# Refining a nanobody against a Chitinophaga YCII-related protein

The target was a YCII-related domain-containing protein from Chitinophaga.

Target sequence: MQEFILLIWQDDTLLSDDQQQARSKQLSRWIRDLSQQQLFVTAHTFWDYGYTVTGEANRPLRNINPIRGNMQISGYMIVLAKSIQEATSLAKAYPGINFGAEVEVRELRRS

Starting nanobody, numbered sequentially: DVQLQASGGGSVQAGGSLRLSCVASQNLSRFKVVGWYRQVPGSQRERVALISRDEAFFAGSVEGRFTISRDNAKNSIYLQMNNLKPEDSAVYYCRARSDLFYWGQGTQVTVSS

A model of the two together, with the target as the first chain:
């Protein structure tokens, strides 16, 4: 089993209250199912703000202007899978996709 | 769960100023991040300004011209818009966020050249 990060990009500017609640419920079920299979490691969501720090210390960039249209990085999950193909199959079932999310799947290197 | 009522829009000449207000129906302090978005017909809604406690964040296109504040005692969020440009013309929406987020009704801002 290898660790894979699922980077969550979301456009939720048009989600209704009902859609937000449905997404939350579906996500909770999906995480519970992965945990029961011992495939879930951790997840965190981000607030809507932040900074991008570069080598130019006097010019920090704010992270409220999405660089992929309205898609903003909103969180991550770490899952276990035997291959990137298997991790991608788990990501295809991530409920946020039905609410406009995109999931970037990367294998973690051991450090 | 919470209703947000935005007001203060209107028509101004380029270089003018407007102050938008957004009043929450409930305790605004339960929302860590509040802010303003805007939308031109046919385009996606874009982020304008956000405030978390007393730290503010702005879109590059409005930085230095707009300021944002929140007054939790009055359940209110304010956007001061100075040196307005025709490109600032849009419907402005306030939003409040905790685990979920809630939108206000829009208020129209029209800036003529």
């Amino acid at each position: 089993m290898q660790e894979f990060i699922l980077l969550i990009w979301q456009d939720d500017t048009l989600l209704s209250d009902d859609q937000q609640q449905a997404r939350s419920k579906q996500l909770s079920r999906w995480i519970r199912d992965l945990s029961q299979q011992q495939l879930f490691v951790t997840a965190h969501t981000f607030w809507d703000y932040g900074y991008t720090v570069t080598g130019e210390a006097n010019r920090p960039l704010r992270n409220i202007n999405p660089i992929r249209g309205n898609m903003q990085i909103s969180g991550y999950m770490i899952v276990l899978a035997k291959s990137i193909q298997e991790a991608t199959s788990l990501a295809k079932a991530y409920p946020g996709i039905n609410f406009g999310a995109e999931v970037e799947v990367r294998e973690l290197r051991r450090s | 769960d919470v209703q947000l009522q935005a007001s203060g829009g209107g028509s101004v000449q380029a270089g003018g100023s407007l102050r938008l207000s957004c009043v929450a129906s409930q305790n605004l302090s339960r929302f860590k991040v509040v802010g303003w978005y805007r939308q031109v017909p046919g385009s996606q809604r874009e982020r304008v300004a956000l405030i978390s406690r007393d730290e503010a964040f702005f879109a590059g296109s409005v930085e230095g011209r707009f300021t944002i504040s929140r007054d939790n005692a009055k359940n209110s969020i304010y956007l001061q818009m100075n040196n307005l440009k025709p490109e600032d013309s849009a419907v402005y929406y306030c939003r409040a966020r905790s685990d979920l987020f809630y939108w206000g009704q829009g208020t129209q801002v029209t800036v003529s050249s």

All structures and binding outcomes here were computational predictions, and none was measured.

## Step 1: Positions 58, 97 and 102

The starting nanobody, the first template, received three replacements: Phe58 to Tyr in CDR2, and Arg97 to Val and Tyr102 to Gly in CDR3. Phe58 had grazed target Arg62 and Ile64, Arg97 had formed a salt bridge with target Asp48, and Tyr102 had rested on target Asp17.

Predicted binding moved sharply downward, and the template stayed. No reliable complex emerged. Losing the charge pair may have mattered, but the three effects could not be separated.

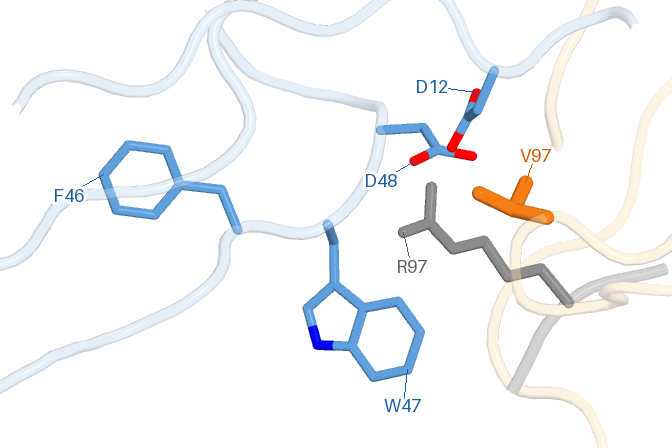
Arg97 to Val, overlaid on the template's pose near target Trp47 and Asp48, with the old side chain gray, the new one orange and target residues blue. Only one of the repeated predictions is pictured each time, with dashes for its possible hydrogen bonds; the text follows the consensus of the predictions, so the two can differ.

## Step 2: Position 100

This step changed Leu100 to Phe in CDR3, where the leucine had packed against target Gln20.

For this replacement, predicted binding was higher, and the variant became the template. Phe100 kept the contact with target Gln20 and also reached Gln21 and Ser24, suggesting that a broad ring covered more of that helix.

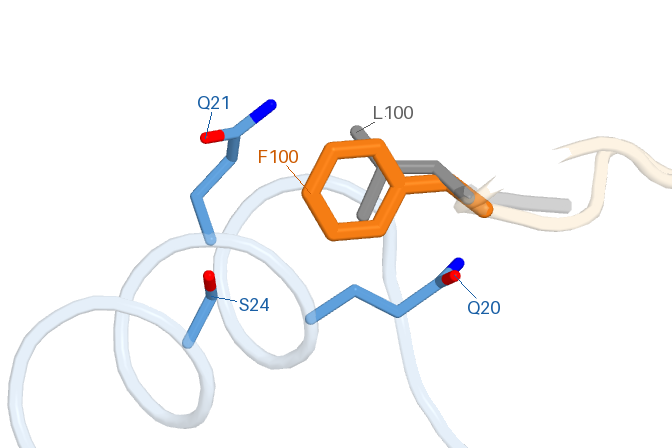
Leu100 to Phe beside target Gln20, Gln21 and Ser24.

## Step 3: Positions 52, 98 and 102

The replacements were Ser52 to Leu in CDR2, with Ser98 to Glu and Tyr102 to Gln in CDR3. Ser52 had lain against target Tyr49, while the other two had only brushed target Trp47 and Asp17, respectively.

The model suggested much looser binding, so the template was kept. The variant could not be placed with confidence. Leucine may have crowded target Tyr49, or glutamate may have been repelled by the target's acidic loops.

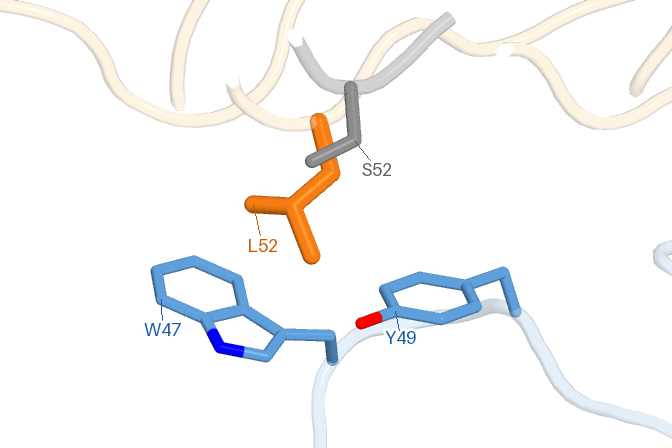
Ser52 to Leu near target Trp47 and Tyr49.

## Step 4: Positions 32, 52 and 57

Lys32 to Glu in CDR1 was combined with Ser52 to Gly and Phe57 to Tyr in CDR2. Lys32 had packed on target Trp47, Ser52 on target Tyr49, and Phe57 on target Tyr49, Tyr51 and Ile64.

This binder was predicted to underperform the template badly and was dropped. Its position on the target was uncertain. Reversing a charge near target Asp48 was one plausible cause, though all three replacements touched the same aromatic patch.

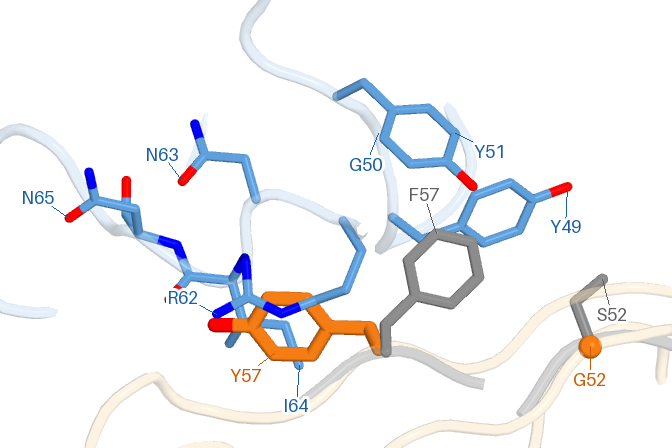
Phe57 to Tyr and Ser52 to Gly, overlaid on the template's pose near target Tyr49, Tyr51 and Ile64.

## Step 5: Position 58

Phe58 to Tyr was tried alone, at a residue that had skimmed target Arg62 and Ile64.

Predicted binding showed no clear movement, and the template stood. Tyr58 still barely reached target Ile64, so its hydroxyl apparently added little. This made the two CDR3 replacements the likelier causes of the drop in step 1.

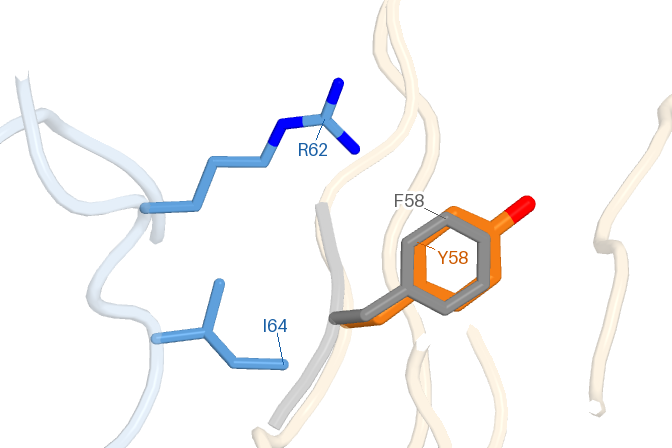
Phe58 to Tyr near target Arg62 and Ile64.

## Step 6: Position 50

Next came Leu50 to Trp in CDR2. The leucine had sat against target Asp48 and Ile64.

With tryptophan, predicted binding was far lower, and the template was retained. No credible binding arrangement was found, probably because the large, rigid indole did not fit the space that leucine had filled.

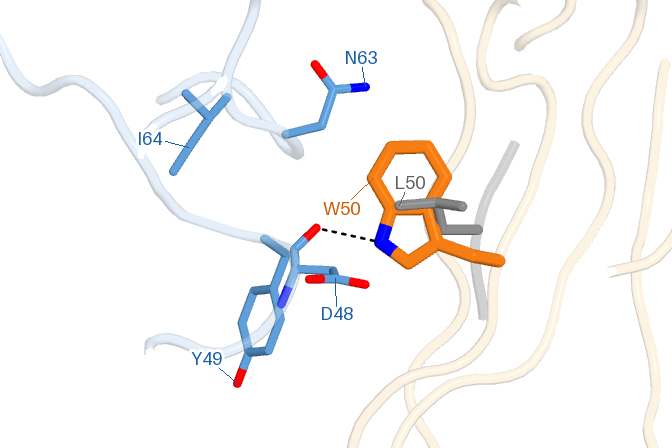
Leu50 to Trp among target Asp48, Tyr49, Asn63 and Ile64.

## Step 7: Position 33

Val33 to Ile added a carbon to a CDR1 side chain that had packed on target Trp47 and Tyr49.

The modeled complex suggested looser binding, and the replacement was discarded. Ile33 kept those contacts and added target Asp48, while binder Tyr37 met target Thr13. The contacts did not explain the decline.

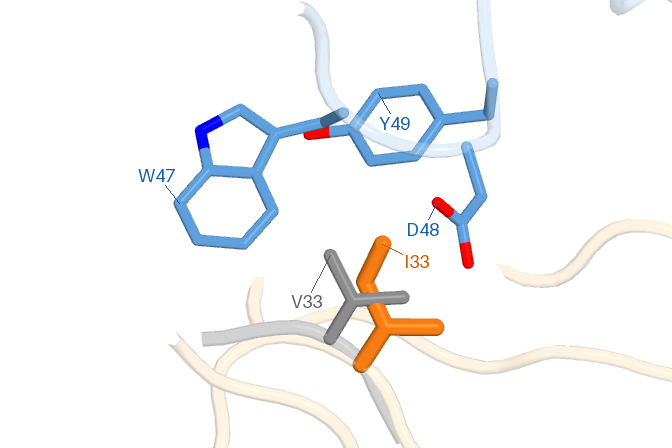
Val33 to Ile against target Trp47, Asp48 and Tyr49.

## Step 8: Positions 52, 98 and 100

This step combined Ser52 to Thr, Ser98 to Asn and the reversal Phe100 to Leu. Ser52 had touched target Tyr49, Ser98 had grazed target Trp47, and Phe100 had covered target Gln20, Gln21 and Ser24.

The binder was predicted to roughly match the template, which stayed. Thr52 and Asn98 kept their predecessors' contacts, while Leu100 reached only target Gln20. New contacts elsewhere, including a salt bridge from binder Glu63 to target Arg62, may have offset the loss of the ring.

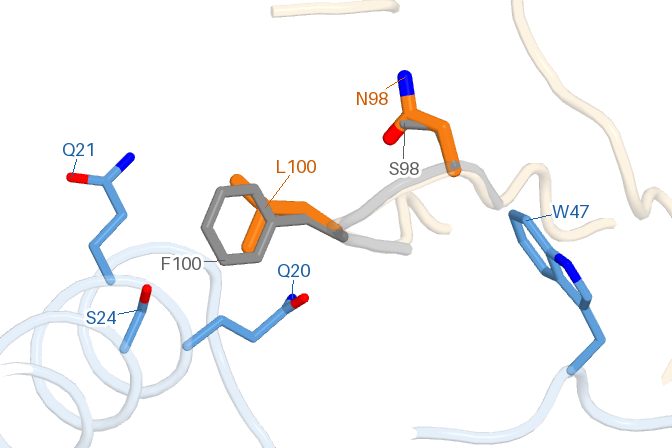
Phe100 to Leu and Ser98 to Asn with target Gln20, Gln21, Ser24 and Trp47.

## Step 9: Positions 57, 58 and 98

The replacements were Phe57 to Met, Phe58 to Arg and Ser98 to Trp. Phe57 had packed on target Tyr49, Tyr51 and Ile64. Phe58 had lightly touched target Arg62 and Ile64, and Ser98 target Trp47.

Predicted binding went steeply downward, leaving the template in place. The model settled on no convincing complex. The lost ring at 57, a positive charge near target Arg62 or the bulk at 98 could each have contributed.

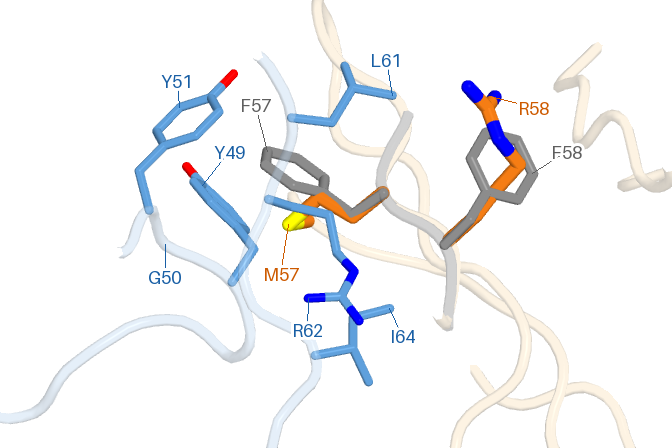
Phe57 to Met and Phe58 to Arg, overlaid on the template's pose near target Tyr49, Tyr51, Arg62 and Ile64.

## Step 10: Position 101

Phe101 to Tyr added a hydroxyl in CDR3. The phenylalanine had packed on target Asp12 and Gln20, with its backbone hydrogen-bonded to the latter.

For this variant, predicted binding was higher, and it became the template. Tyr101 preserved those contacts, touched target Thr13 and hydrogen-bonded to the backbone of target Asp12 and Leu15. Binder Arg47 and Glu63 also gained salt bridges with target Asp12 and Arg62, respectively. The hydroxyl probably anchored an already well-placed ring to the target loop.

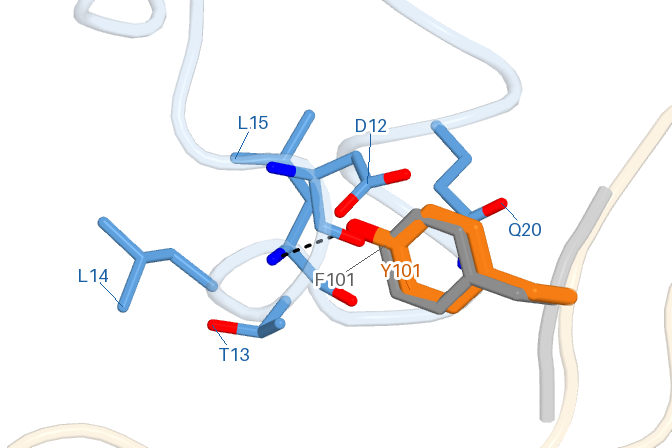
Phe101 to Tyr beside target Asp12, Thr13, Leu15 and Gln20.

## Step 11: Positions 52, 56 and 58

CDR2 received Ser52 to Ala, Ala56 to Pro and Phe58 to Leu. Ser52 had rested on target Tyr49, Ala56 had no steady partner, and Phe58 had just reached target Ile64.

The model suggested tighter binding, and all three were carried into the new template. Ala52 still packed on target Tyr49, now joined by binder Lys32, and the backbone of Leu58 hydrogen-bonded to target Asn63. Binder Leu50 and Arg97 lost packing on target Ile64 and Asp48, respectively. Pro56 made no steady contact but may have stiffened the loop; no single replacement could be credited.

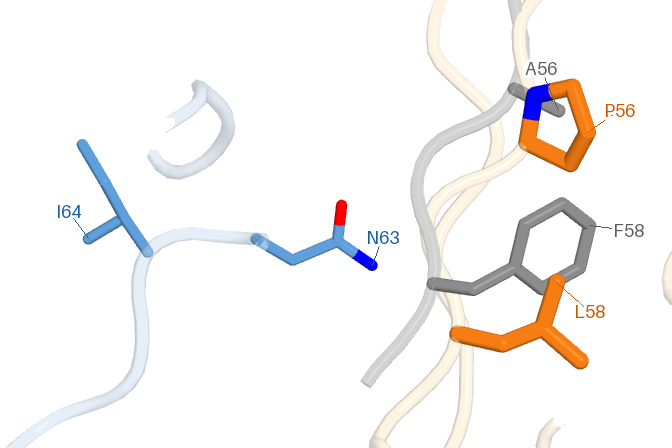
Phe58 to Leu and Ala56 to Pro near target Asn63 and Ile64.

## Step 12: Position 97

Arg97 to Lys retained the positive charge of a residue that had formed salt bridges with target Asp12 and Asp48.

The binder was predicted to underperform the template and was set aside. Lys97 paired with target Asp12 and packed on Trp47 but no longer bridged to Asp48. Binder Arg47 also lost its hydrogen bond to that residue's backbone. Arginine's broad guanidinium group seemed better able to span both acids.

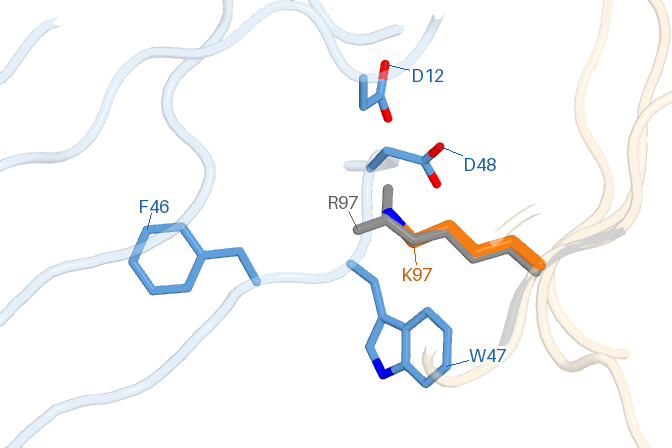
Arg97 to Lys among target Asp12, Trp47 and Asp48.

## Step 13: Position 95

This step made the CDR3 replacement Arg95 to Tyr. The arginine had hydrogen-bonded to the backbone of target Asp12 and formed a salt bridge with Asp48.

Predicted binding moved downward, and the template was kept. Tyr95 packed on and hydrogen-bonded to target Asp48 but lost Asp12. A neutral hydroxyl was probably a poor substitute for a positive charge here.

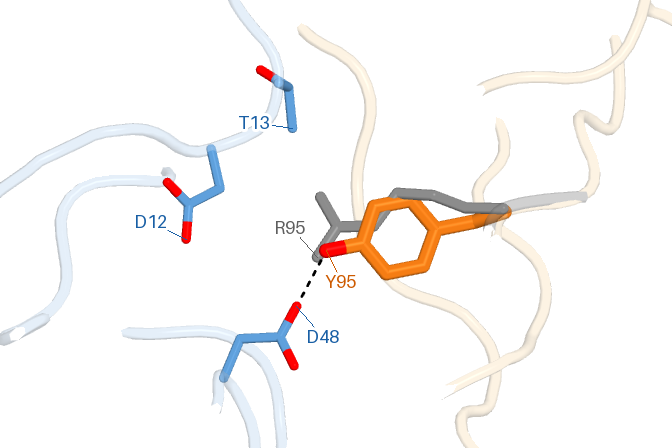
Arg95 to Tyr near target Asp12, Thr13 and Asp48.

## Step 14: Positions 57, 58 and 97

Phe57 to Ser, Leu58 to Ile and Arg97 to Gly came together. Phe57 had lain across target Tyr49, Gly50, Tyr51 and Asn63, the Leu58 backbone had bonded to target Asn63, and Arg97 had bridged target Asp12 and Asp48.

For this set, predicted binding was much lower, so the template remained. No dependable complex was obtained, plausibly because aromatic packing and charge pairing were removed together.

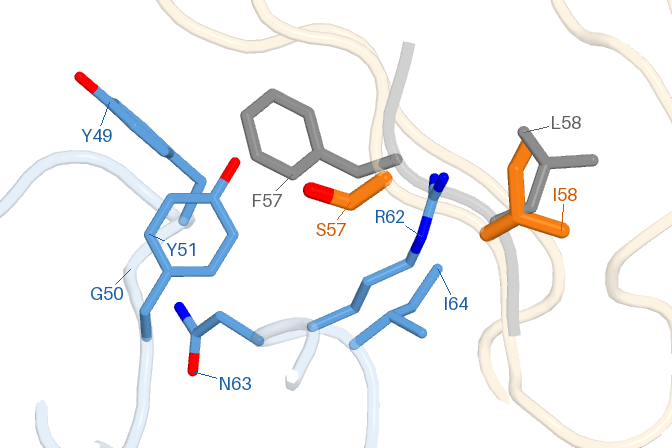
Phe57 to Ser and Leu58 to Ile near target Tyr49, Tyr51, Asn63 and Ile64.

## Step 15: Positions 53, 58 and 97

The replacements were Arg53 to Asp in CDR2, Leu58 to Tyr and Arg97 to Gln. Arg53 had no lasting target contact, Leu58 had its backbone bond to target Asn63, and Arg97 had paired with target Asp12 and Asp48.

The modeled complex suggested looser binding, and the template held. Asp53 found no partner, and Tyr58 merely brushed target Ile64. Gln97 packed on target Trp47 and Asp48 and bonded to the Asp48 backbone, but could not form salt bridges. Binder Tyr101 also lost its bonds to the target's Asp12 and Leu15 backbone, so several losses probably added up.

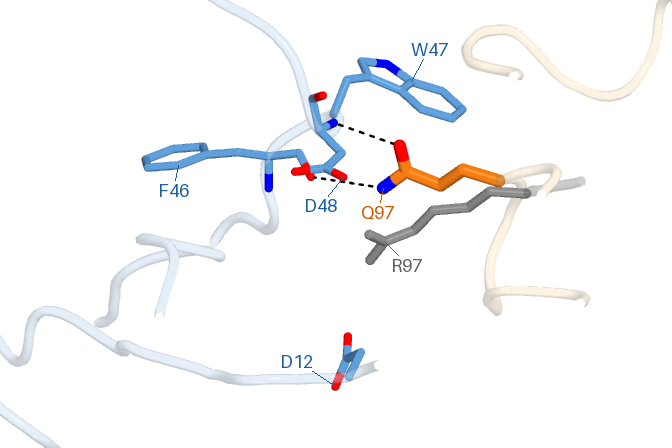
Arg97 to Gln among target Asp12, Trp47 and Asp48.

## Step 16: Positions 95, 100 and 101

CDR3 received Arg95 to Tyr, Phe100 to Met and Tyr101 to Trp. Arg95 had engaged target Asp12 and Asp48, Phe100 had covered target Gln20, Gln21 and Ser24, and Tyr101 had bonded to target Asp12, Leu15 and Gln20.

This binder was predicted to fall short of the template and was dropped. Tyr95 again lacked the salt bridge, Met100 exchanged target Ser24 for Asp17, and Trp101 packed on target Leu15 instead of hydrogen-bonding to it. Since Tyr95 alone had lowered predicted binding, the other two effects remained unclear.

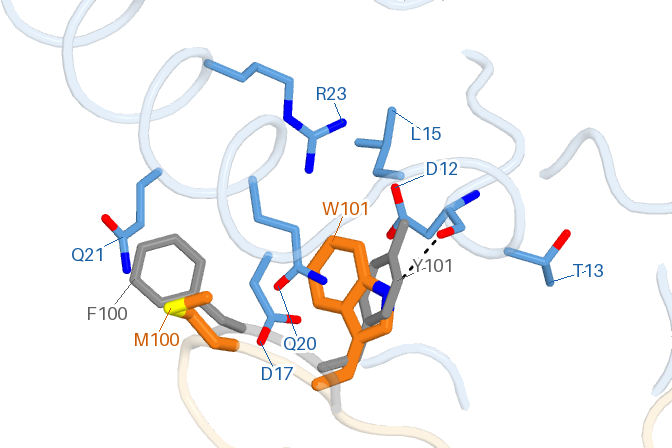
Tyr101 to Trp and Phe100 to Met with target Asp12, Leu15, Asp17, Gln20 and Gln21.

## Step 17: Position 98

Ser98 to Leu changed a CDR3 residue that had only grazed target Trp47.

Predicted binding turned sharply downward, and the template stayed. Leu98 made no steady target contact, and neighboring binder Arg97 lost its salt bridge to target Asp12, among other shifts. Because asparagine had been tolerated in step 8, the loop may have needed a small polar residue here to hold its shape.

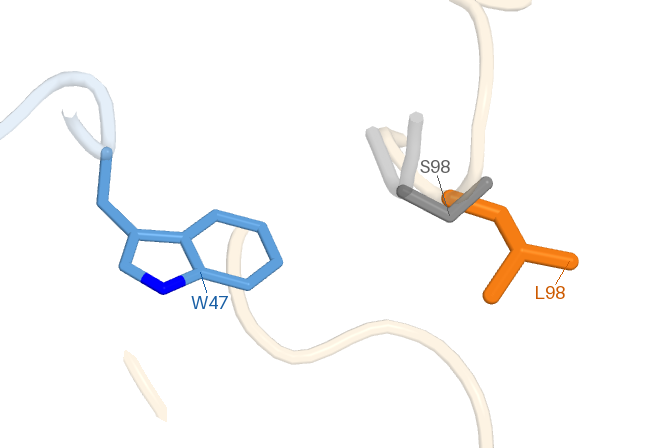
Ser98 to Leu near target Trp47.

## Step 18: Positions 33, 52 and 57

This step combined Val33 to Ile, Ala52 to Ile and Phe57 to Gln. All three old residues had packed on target Tyr49, with Val33 also touching target Trp47 and Phe57 reaching target Gly50, Tyr51 and Asn63.

For this combination, predicted binding was far lower, and it was discarded. Both isoleucines kept the old contacts, but Gln57 offered only a hydrogen bond to target Tyr51, and binder Lys32 lost target Tyr49. The missing ring and added bulk probably compounded the penalty seen with Ile33 alone.

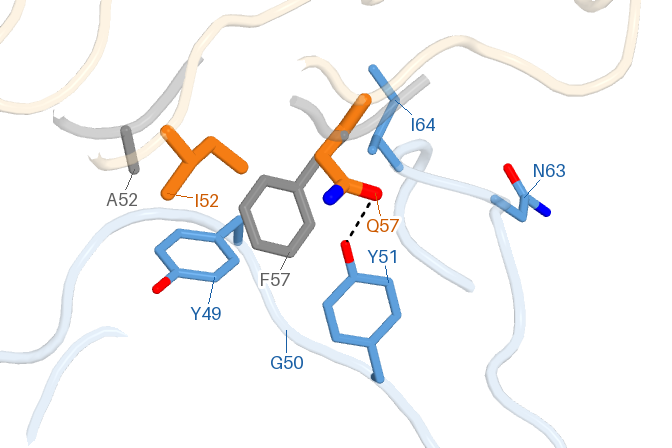
Phe57 to Gln and Ala52 to Ile near target Tyr49, Gly50, Tyr51 and Asn63.

## What the predictions favored

The best design was the template from step 11, carrying Ser52 to Ala, Ala56 to Pro, Phe58 to Leu, Leu100 to Phe and Phe101 to Tyr. Its predicted binding was far better than the start's, with moderate confidence in the modeled interface.

Final sequence: DVQLQASGGGSVQAGGSLRLSCVASQNLSRFKVVGWYRQVPGSQRERVALIARDEPFLAGSVEGRFTISRDNAKNSIYLQMNNLKPEDSAVYYCRARSDFYYWGQGTQVTVSS

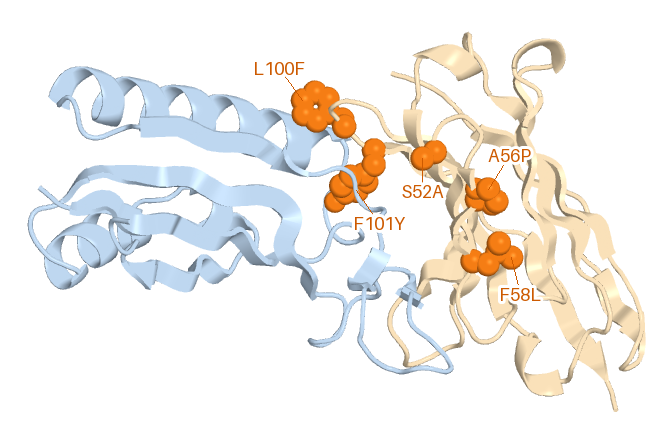
The final complex, with the target pale blue, the binder pale orange and side chains that differ from the start as orange spheres.

The predictions favored arginines at binder positions 95 and 97, facing target Asp12 and Asp48; even lysine at 97 fell short. They also favored Phe100 along the target's Gln20 helix and Tyr101, whose hydroxyl could reach the target backbone at Asp12 and Leu15.

Around target Trp47 to Tyr51, they favored Lys32, Val33, Leu50, a small residue at 52 and Phe57, although positions 32, 52 and 57 were only changed in combinations. Pro56 and Leu58 were favored as a set with Ala52.

The changes to avoid, by these predictions, were removing either CDR3 arginine, enlarging positions 33 or 50, and putting a bulky hydrophobic side chain at 98, where serine or asparagine was tolerated.